# Designing a minibinder for a winged helix-turn-helix regulator

How does a small protein grip a surface that is both highly charged and partly nonpolar? The target, a winged helix-turn-helix transcriptional regulator from Pseudomonadota, presents flexible, positively charged arginines alongside small polar and hydrophobic residues. Covering such a site displaces water, so a binder needs to offer new partners to the polar groups it buries.

Target sequence: MTTIDVLHFTFASRLMHAGRQWRRISHAVVTAYGISAACARPLLAIARLGGGVRQITLAEYAGIQGASLVRLLDQLCAAGMVRREADPTDRRANALWLTATGKALTEKIEAKLAQLRASVFAGINKQDFEAALRILDALSLAASSTSSTANTRPADQADATMTQSMLSP

Starting binder, 75 residues: MTRKEMEKVIDAVRDEFSKELGRKITYETLIADFKLQENFEIAVENFVFNKFKGDKELQRILKMLDDIFDEAFLQ

Predicted complex (target, then binder):
Amino acid sequence: MTTIDVLHFTFASRLMHAGRQWRRISHAVVTAYGISAACARPLLAIARLGGGVRQITLAEYAGIQGASLVRLLDQLCAAGMVRREADPTDRRANALWLTATGKALTEKIEAKLAQLRASVFAGINKQDFEAALRILDALSLAASSTSSTANTRPADQADATMTQSMLSP
Amino acid sequence: MTRKEMEKVIDAVRDEFSKELGRKITYETLIADFKLQENFEIAVENFVFNKFKGDKELQRILKMLDDIFDEAFLQ
Repeated sequence: MTTIDVLHFTFASRLMHAGRQWRRISHAVVTAYGISAACARPLLAIARLGGGVRQITLAEYAGIQGASLVRLLDQLCAAGMVRREADPTDRRANALWLTATGKALTEKIEAKLAQLRASVFAGINKQDFEAALRILDALSLAASSTSSTANTRPADQADATMTQSMLSP
Repeated sequence: MTRKEMEKVIDAVRDEFSKELGRKITYETLIADFKLQENFEIAVENFVFNKFKGDKELQRILKMLDDIFDEAFLQ
């Protein structure tokens, strides 16, 4: 193995484990607020996309299968975090809004996730992060070329993946 | 709750997930399809959280679920 081959192997070997480690510590932040990690995903997505988002748009953004999303939204509505503006002819046309309680909760969770990132990544300079992001971008591009259909946009997919990682505790 | 009991819960949710999707979801199916795997994990986590909401063991139970998923899908 050359020196660069060792770095490639080491990075690939650690990457999947690191992703699950991040998920565990971010999920612990979310569940400490009394909401499942599953429910937090659409809740935080509504906060990011803005009030009035359509359910089908939310499902696509959050990467949640439609039936699962309906179930999670029912729980969020029952908990007083989300309200629907119903379309009596099509539930997937419903517009979704955070309640005042939902907004307050998402703001607290987002602040804690920002604190978590600051703590975990303390002492790592910007240049190293930019290099790491270039590596992640290369992986996203390679994945798009091997498994993608014509409807994939690599730049949009990479941004959506990073956004979903923050929303996926 | 024991690991064996959690594995039975996971299997029950997988059966329900299969019914909702109208196709058999196997372990091999989940390994092959990352988006399907994520949606399955979401469904299981939500079920377990709601089942044990208010239990002082909740965090330990959720950690056990994470460990099982890591072992199942991190290969």

Every structure and effect on binding described here is computed, not measured. Each variant is made from the current lead and compared with it, beginning with the starting binder.

## Variant 1: D to L at position 66, F to E at position 73

On binder helix 4, D66 lies against target R24 and F73 against target R20. What happens when the first loses its charge and the second gains one?

Result: The variant ranks far worse and is dropped. The model cannot place it reliably on the target. Removing an acid near the arginines or a ring from beside R20 could each be costly, but the effects cannot be separated.

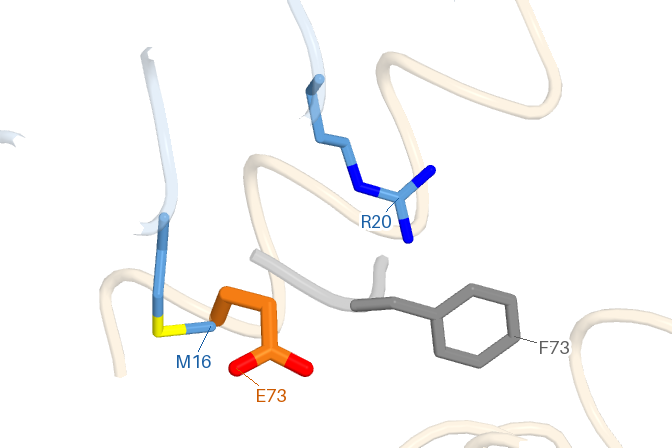
F to E at position 73, overlaid on the earlier pose, with the old side chain gray, the new one orange, and target M16 and R20 blue. Dashes in these pictures mark polar contacts in a single prediction; the discussion ignores those that don't recur across predictions.

## Variant 2: E to V at position 45, D to Q at position 70

E45, on binder helix 3, touches target S36 and A37 and hydrogen-bonds to the backbone of target A37 and A38. D70, on helix 4, forms salt bridges with target R20 and R24. Can neutral residues replace both acids?

Result: Predicted binding is greatly reduced, and the current lead stays. No dependable binding geometry emerges. Valine's side chain cannot accept hydrogen bonds and glutamine cannot form salt bridges, so either change could be responsible.

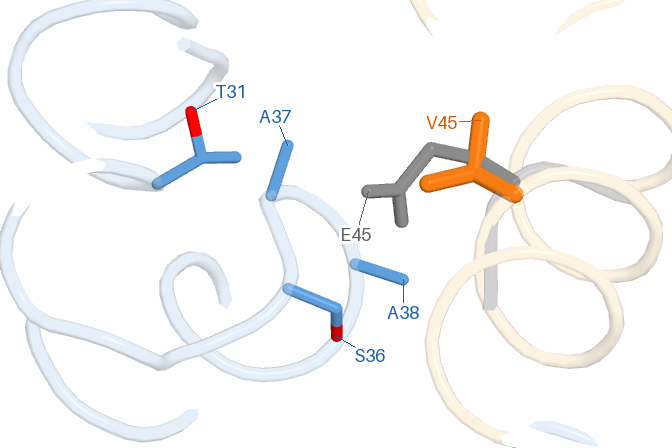
E to V at position 45, overlaid on the earlier pose beside target T31, S36, A37 and A38.

## Variant 3: L to K at position 62

L62, on binder helix 4, rests against target T31. How does lysine fare there?

Result: This variant is much less likely to bind, by the model, and is set aside. Its placement is uncertain. A plausible cause is the added positive charge facing an arginine-rich surface.

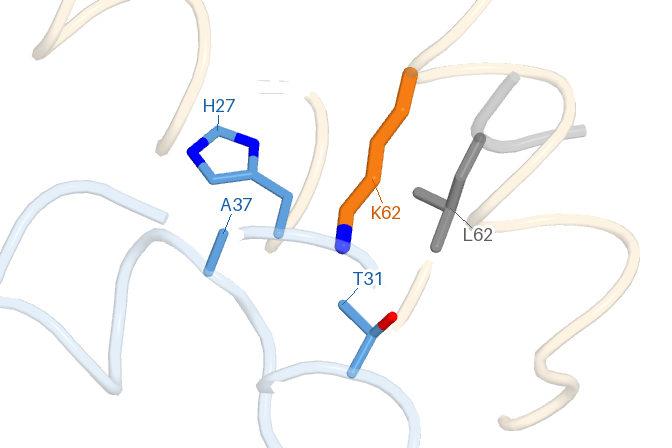
L to K at position 62, overlaid on the earlier pose beside target H27, T31 and A37.

## Variant 4: F to Y at position 49

The ring of F49, on binder helix 3, covers target T31, G34, I35 and S36. What does adding a hydroxyl do?

Result: The variant ranks worse, so F49 stays. The model settles on no trustworthy arrangement. The hydroxyl may crowd this patch or lose its water without finding a partner.

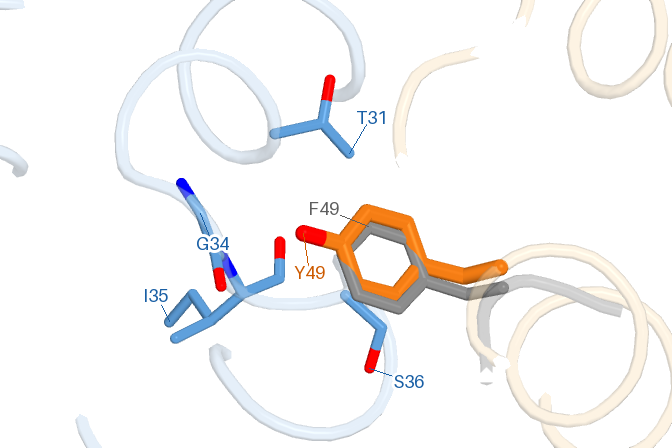
F to Y at position 49, with target T31, G34, I35 and S36.

## Variant 5: I to M at position 42

I42, on binder helix 3, contacts target A38 and R41. What follows from a longer, unbranched side chain?

Result: Predicted binding is improved, and this becomes the current lead. M42 keeps those contacts and also reaches target I64, although binder N46 loses touch with target L72. Methionine's reach and flexibility probably fit this nonpolar surface better.

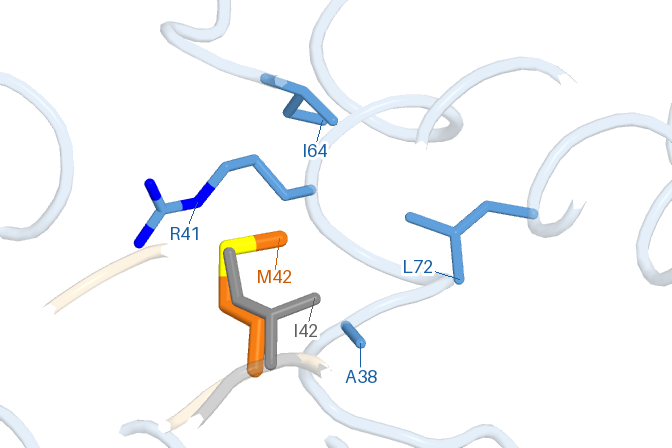
I to M at position 42, with target A38, R41, I64 and L72.

## Variant 6: Q to Y at position 59

Q59, on binder helix 4, hydrogen-bonds to target T31. How does an aromatic replacement compare?

Result: Predicted binding is essentially unchanged, and Q59 is retained. The binder shifts, bringing Y59 against target R24 and binder E20 against target A67 and S68. Binder Q37 and E41 lose their bonds to target R20, and binder L62 leaves target T31. Gains and losses appear to cancel.

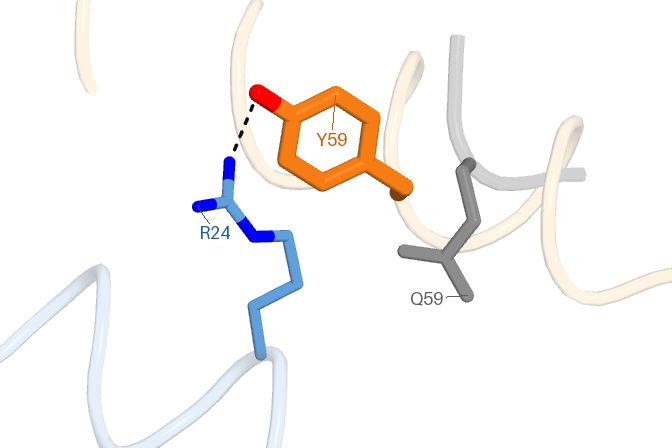
Q to Y at position 59 beside target R24, with the old binder overlaid on the new pose.

## Variant 7: F to Y at position 69

F69, on binder helix 4, only grazes target R20. Does a hydroxyl matter here?

Result: The variant ranks about the same, leaving the current lead in place. Y69 also stays at the margin. As the binder shifts, its N46 regains target L72 and its D70 loses the salt bridge to target R20. So peripheral a position probably has room for the hydroxyl.

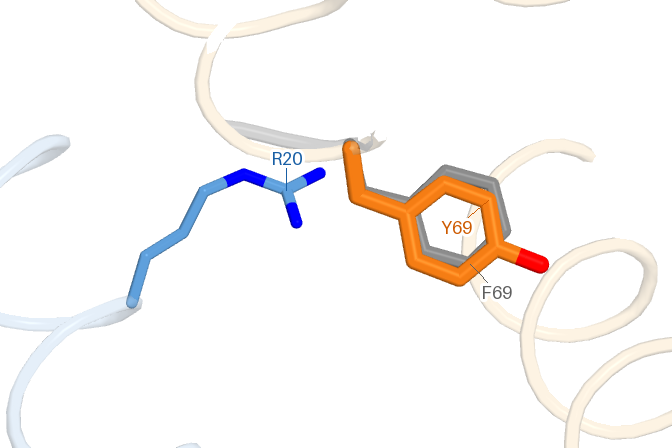
F to Y at position 69, with target R20.

## Variant 8: E to M at position 45

Binder E45 sits against target S36 and A37, bonding to the backbone of target A37 and A38. Can a nonpolar side chain of similar length stand in?

Result: The change is computed to be strongly unfavorable and is discarded. No reliable complex is predicted. As with valine, the likely problem is the missing carboxylate, which suits the exposed backbone NH groups at the start of a target helix.

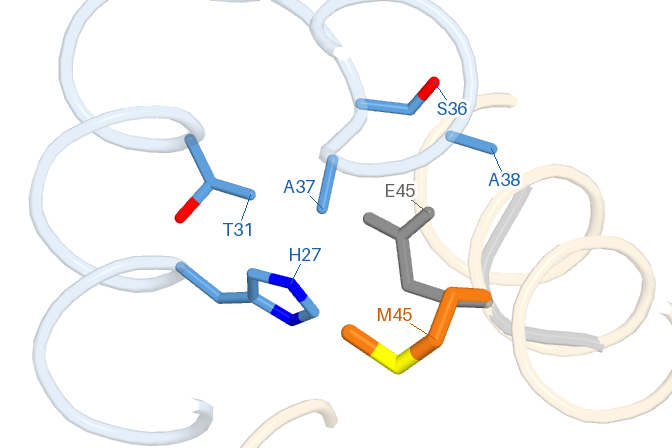
E to M at position 45, overlaid on the earlier pose beside target S36, A37 and A38.

## Variant 9: M to Q at position 42

Binder M42 touches target A38, R41 and I64. What if its side chain stays similar in size but becomes polar?

Result: The variant is predicted to bind far more weakly, so M42 remains. Its position on the target is unresolved. Since isoleucine and methionine both support a modelled complex, this spot seems to need hydrophobic character.

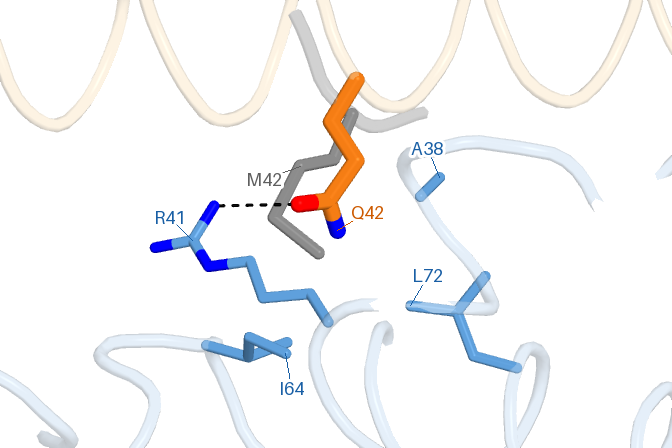
M to Q at position 42, with target A38, R41, I64 and L72.

## Variant 10: F to L at position 69, D to Q at position 70

Binder F69 skims target R20, while binder D70 pairs with the charges of target R20 and R24. What comes of changing these neighbours together?

Result: The variant ranks better, and both changes enter the current lead. L69 remains marginal and Q70 lies against target R20. The binder shifts, and its D66 forms salt bridges with target R20, R23 and R24, while its Q37 and F73 lose contact with R20.

D66 may be taking over the charge pairing, though neither change can be credited alone. Glutamine's acceptance here also points to position 45 as the likelier problem in variant 2.

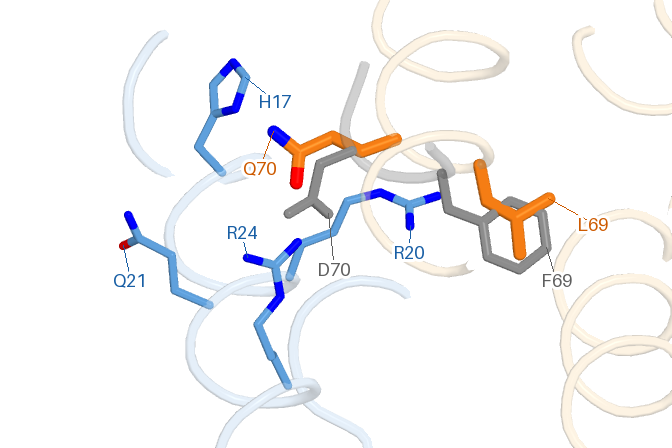
F to L at position 69 and D to Q at position 70, with target H17, R20, Q21 and R24.

## Variant 11: E to W at position 20, M to I at position 42

E20, on binder helix 1, forms a salt bridge with target R71, and binder M42 meets target A38, R41 and I64. How do a large ring and a return to isoleucine fare?

Result: Predicted binding is reduced, and neither change is kept. In a shifted pose, W20 touches target R71 without pairing with its charge, and I42 retains only target A38. Variant 5 suggests that the isoleucine contributes, while the tryptophan's share is unknown.

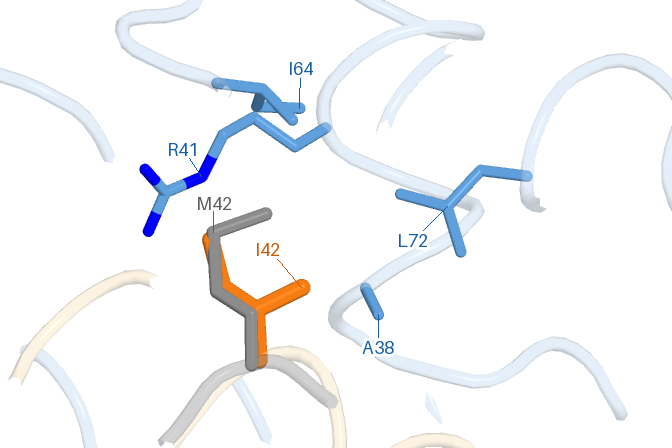
M to I at position 42, with target A38, R41, I64 and L72.

## Variant 12: F to L at position 49

Binder F49 spans target T31 and the loop from G34 to S36. Can a smaller hydrophobic residue do the same job?

Result: The model makes binding much less likely, and F49 stays. It finds no convincing placement. Taken with the tyrosine variant, this suggests that the patch prefers a broad, flat, wholly nonpolar side chain.

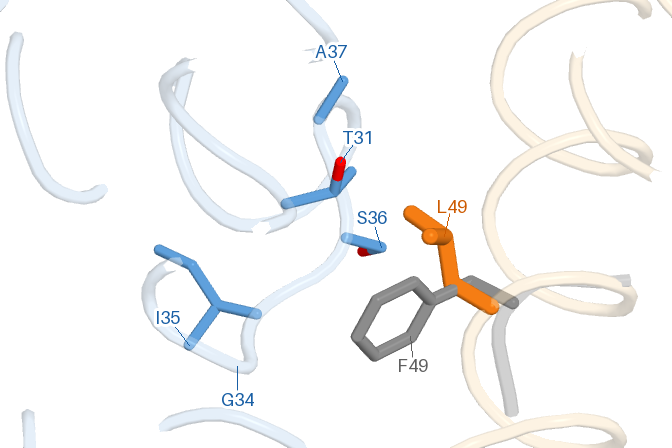
F to L at position 49, overlaid on the earlier pose beside target T31, G34, I35 and S36.

## Variant 13: E to D at position 38

E38, on binder helix 3, forms a salt bridge with target R41. What does shortening this acid do?

Result: The variant is predicted to bind more tightly and becomes the current lead. D38 keeps target R41 and also pairs with target R23. The shorter side chain probably holds its charge where the arginines can share it.

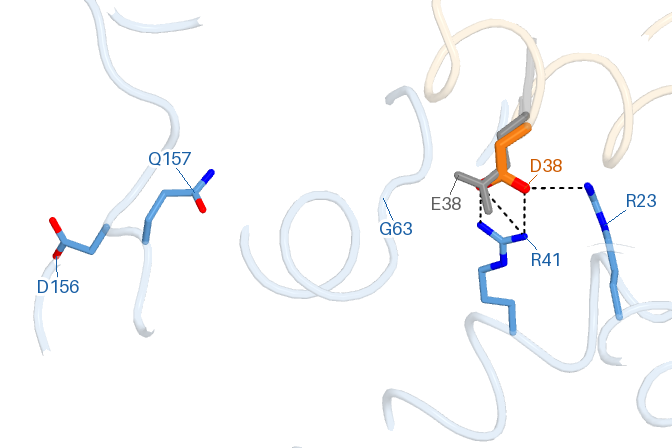
E to D at position 38, with target R23, R41 and G63.

## Variant 14: K to L at position 53

K53, in a binder loop, makes only glancing contact with target G34. What is the effect of leucine here?

Result: The variant ranks far worse and is dropped. L53 has no consistent target contact, and the binder shifts. Its N50 loses target Q75, its Q59 and L62 lose target T31, and L62 meets target R24 instead. The contacts at position 53 do not explain so large an effect, which may arise indirectly through the loop's shape.

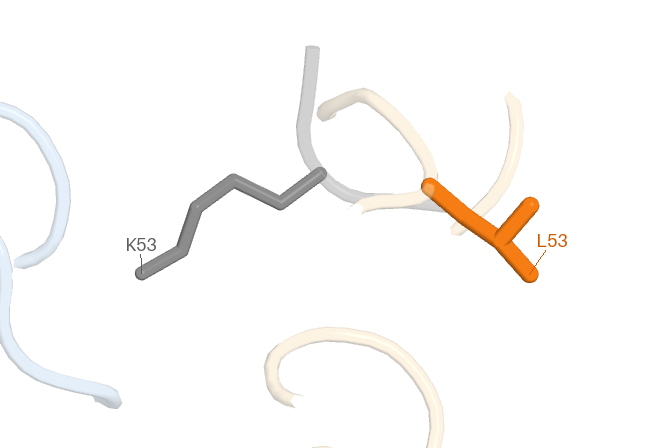
K to L at position 53, with the old binder overlaid on the new pose and no target residue near enough to draw.

## Variant 15: D to E at position 38, Q to E at position 59

Binder D38 bridges target R23 and R41, and binder Q59 hydrogen-bonds to target T31. What happens with glutamate at both positions?

Result: The pair is computed to be unfavorable, and the current lead stands. E38 keeps only target R41, while E59 finds no lasting partner. Undoing variant 13 probably accounts for at least part of the decline.

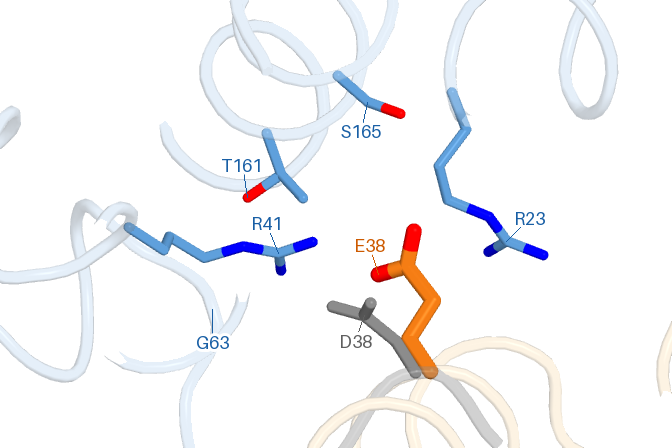
D to E at position 38, with target R23, R41 and G63.

## The final design

Variant 13 is the best overall, ranking far better than the start, with a confidently predicted interface. It carries E to D at position 38, I to M at position 42, F to L at position 69 and D to Q at position 70.

Final sequence: MTRKEMEKVIDAVRDEFSKELGRKITYETLIADFKLQDNFEMAVENFVFNKFKGDKELQRILKMLDDILQEAFLQ

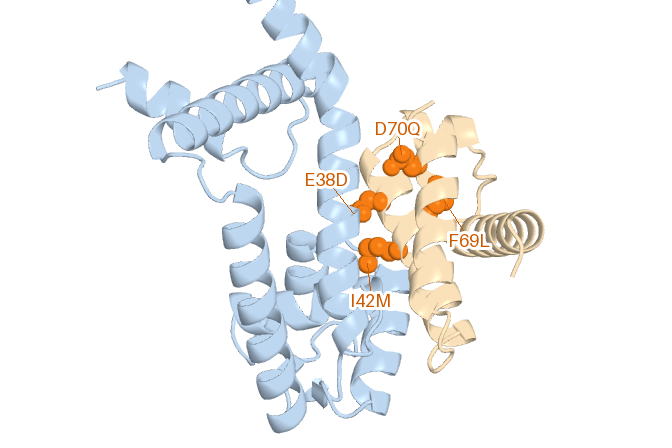
The final complex, with the target pale blue, the binder pale orange and the side chains that differ from the start as orange spheres.

## What this target wants from a binder

On binder helix 3, the predictions favor a short acid at 38 between target R23 and R41, a flexible hydrophobic residue at 42 reaching target I64, glutamate at 45 for the backbone of target A37 and A38, and phenylalanine at 49 over the neighbouring loop. Binder N39, E41, N46 and N50 add polar contacts, though no variant tests them.

On helix 4, they favor leucine at 62 and an acidic face toward target R20 and R24, supplied by binder D66 and D67. Placement seems to matter more than total charge, since neutral Q70 is favored when it comes with L69. Positions 59 and 69 each tolerate tyrosine.

The predictions argue against a nonpolar residue at 45, glutamine at 42, tyrosine or leucine at 49, and lysine at 62. They also favor keeping lysine over leucine at 53, even though that loop residue hardly meets the target.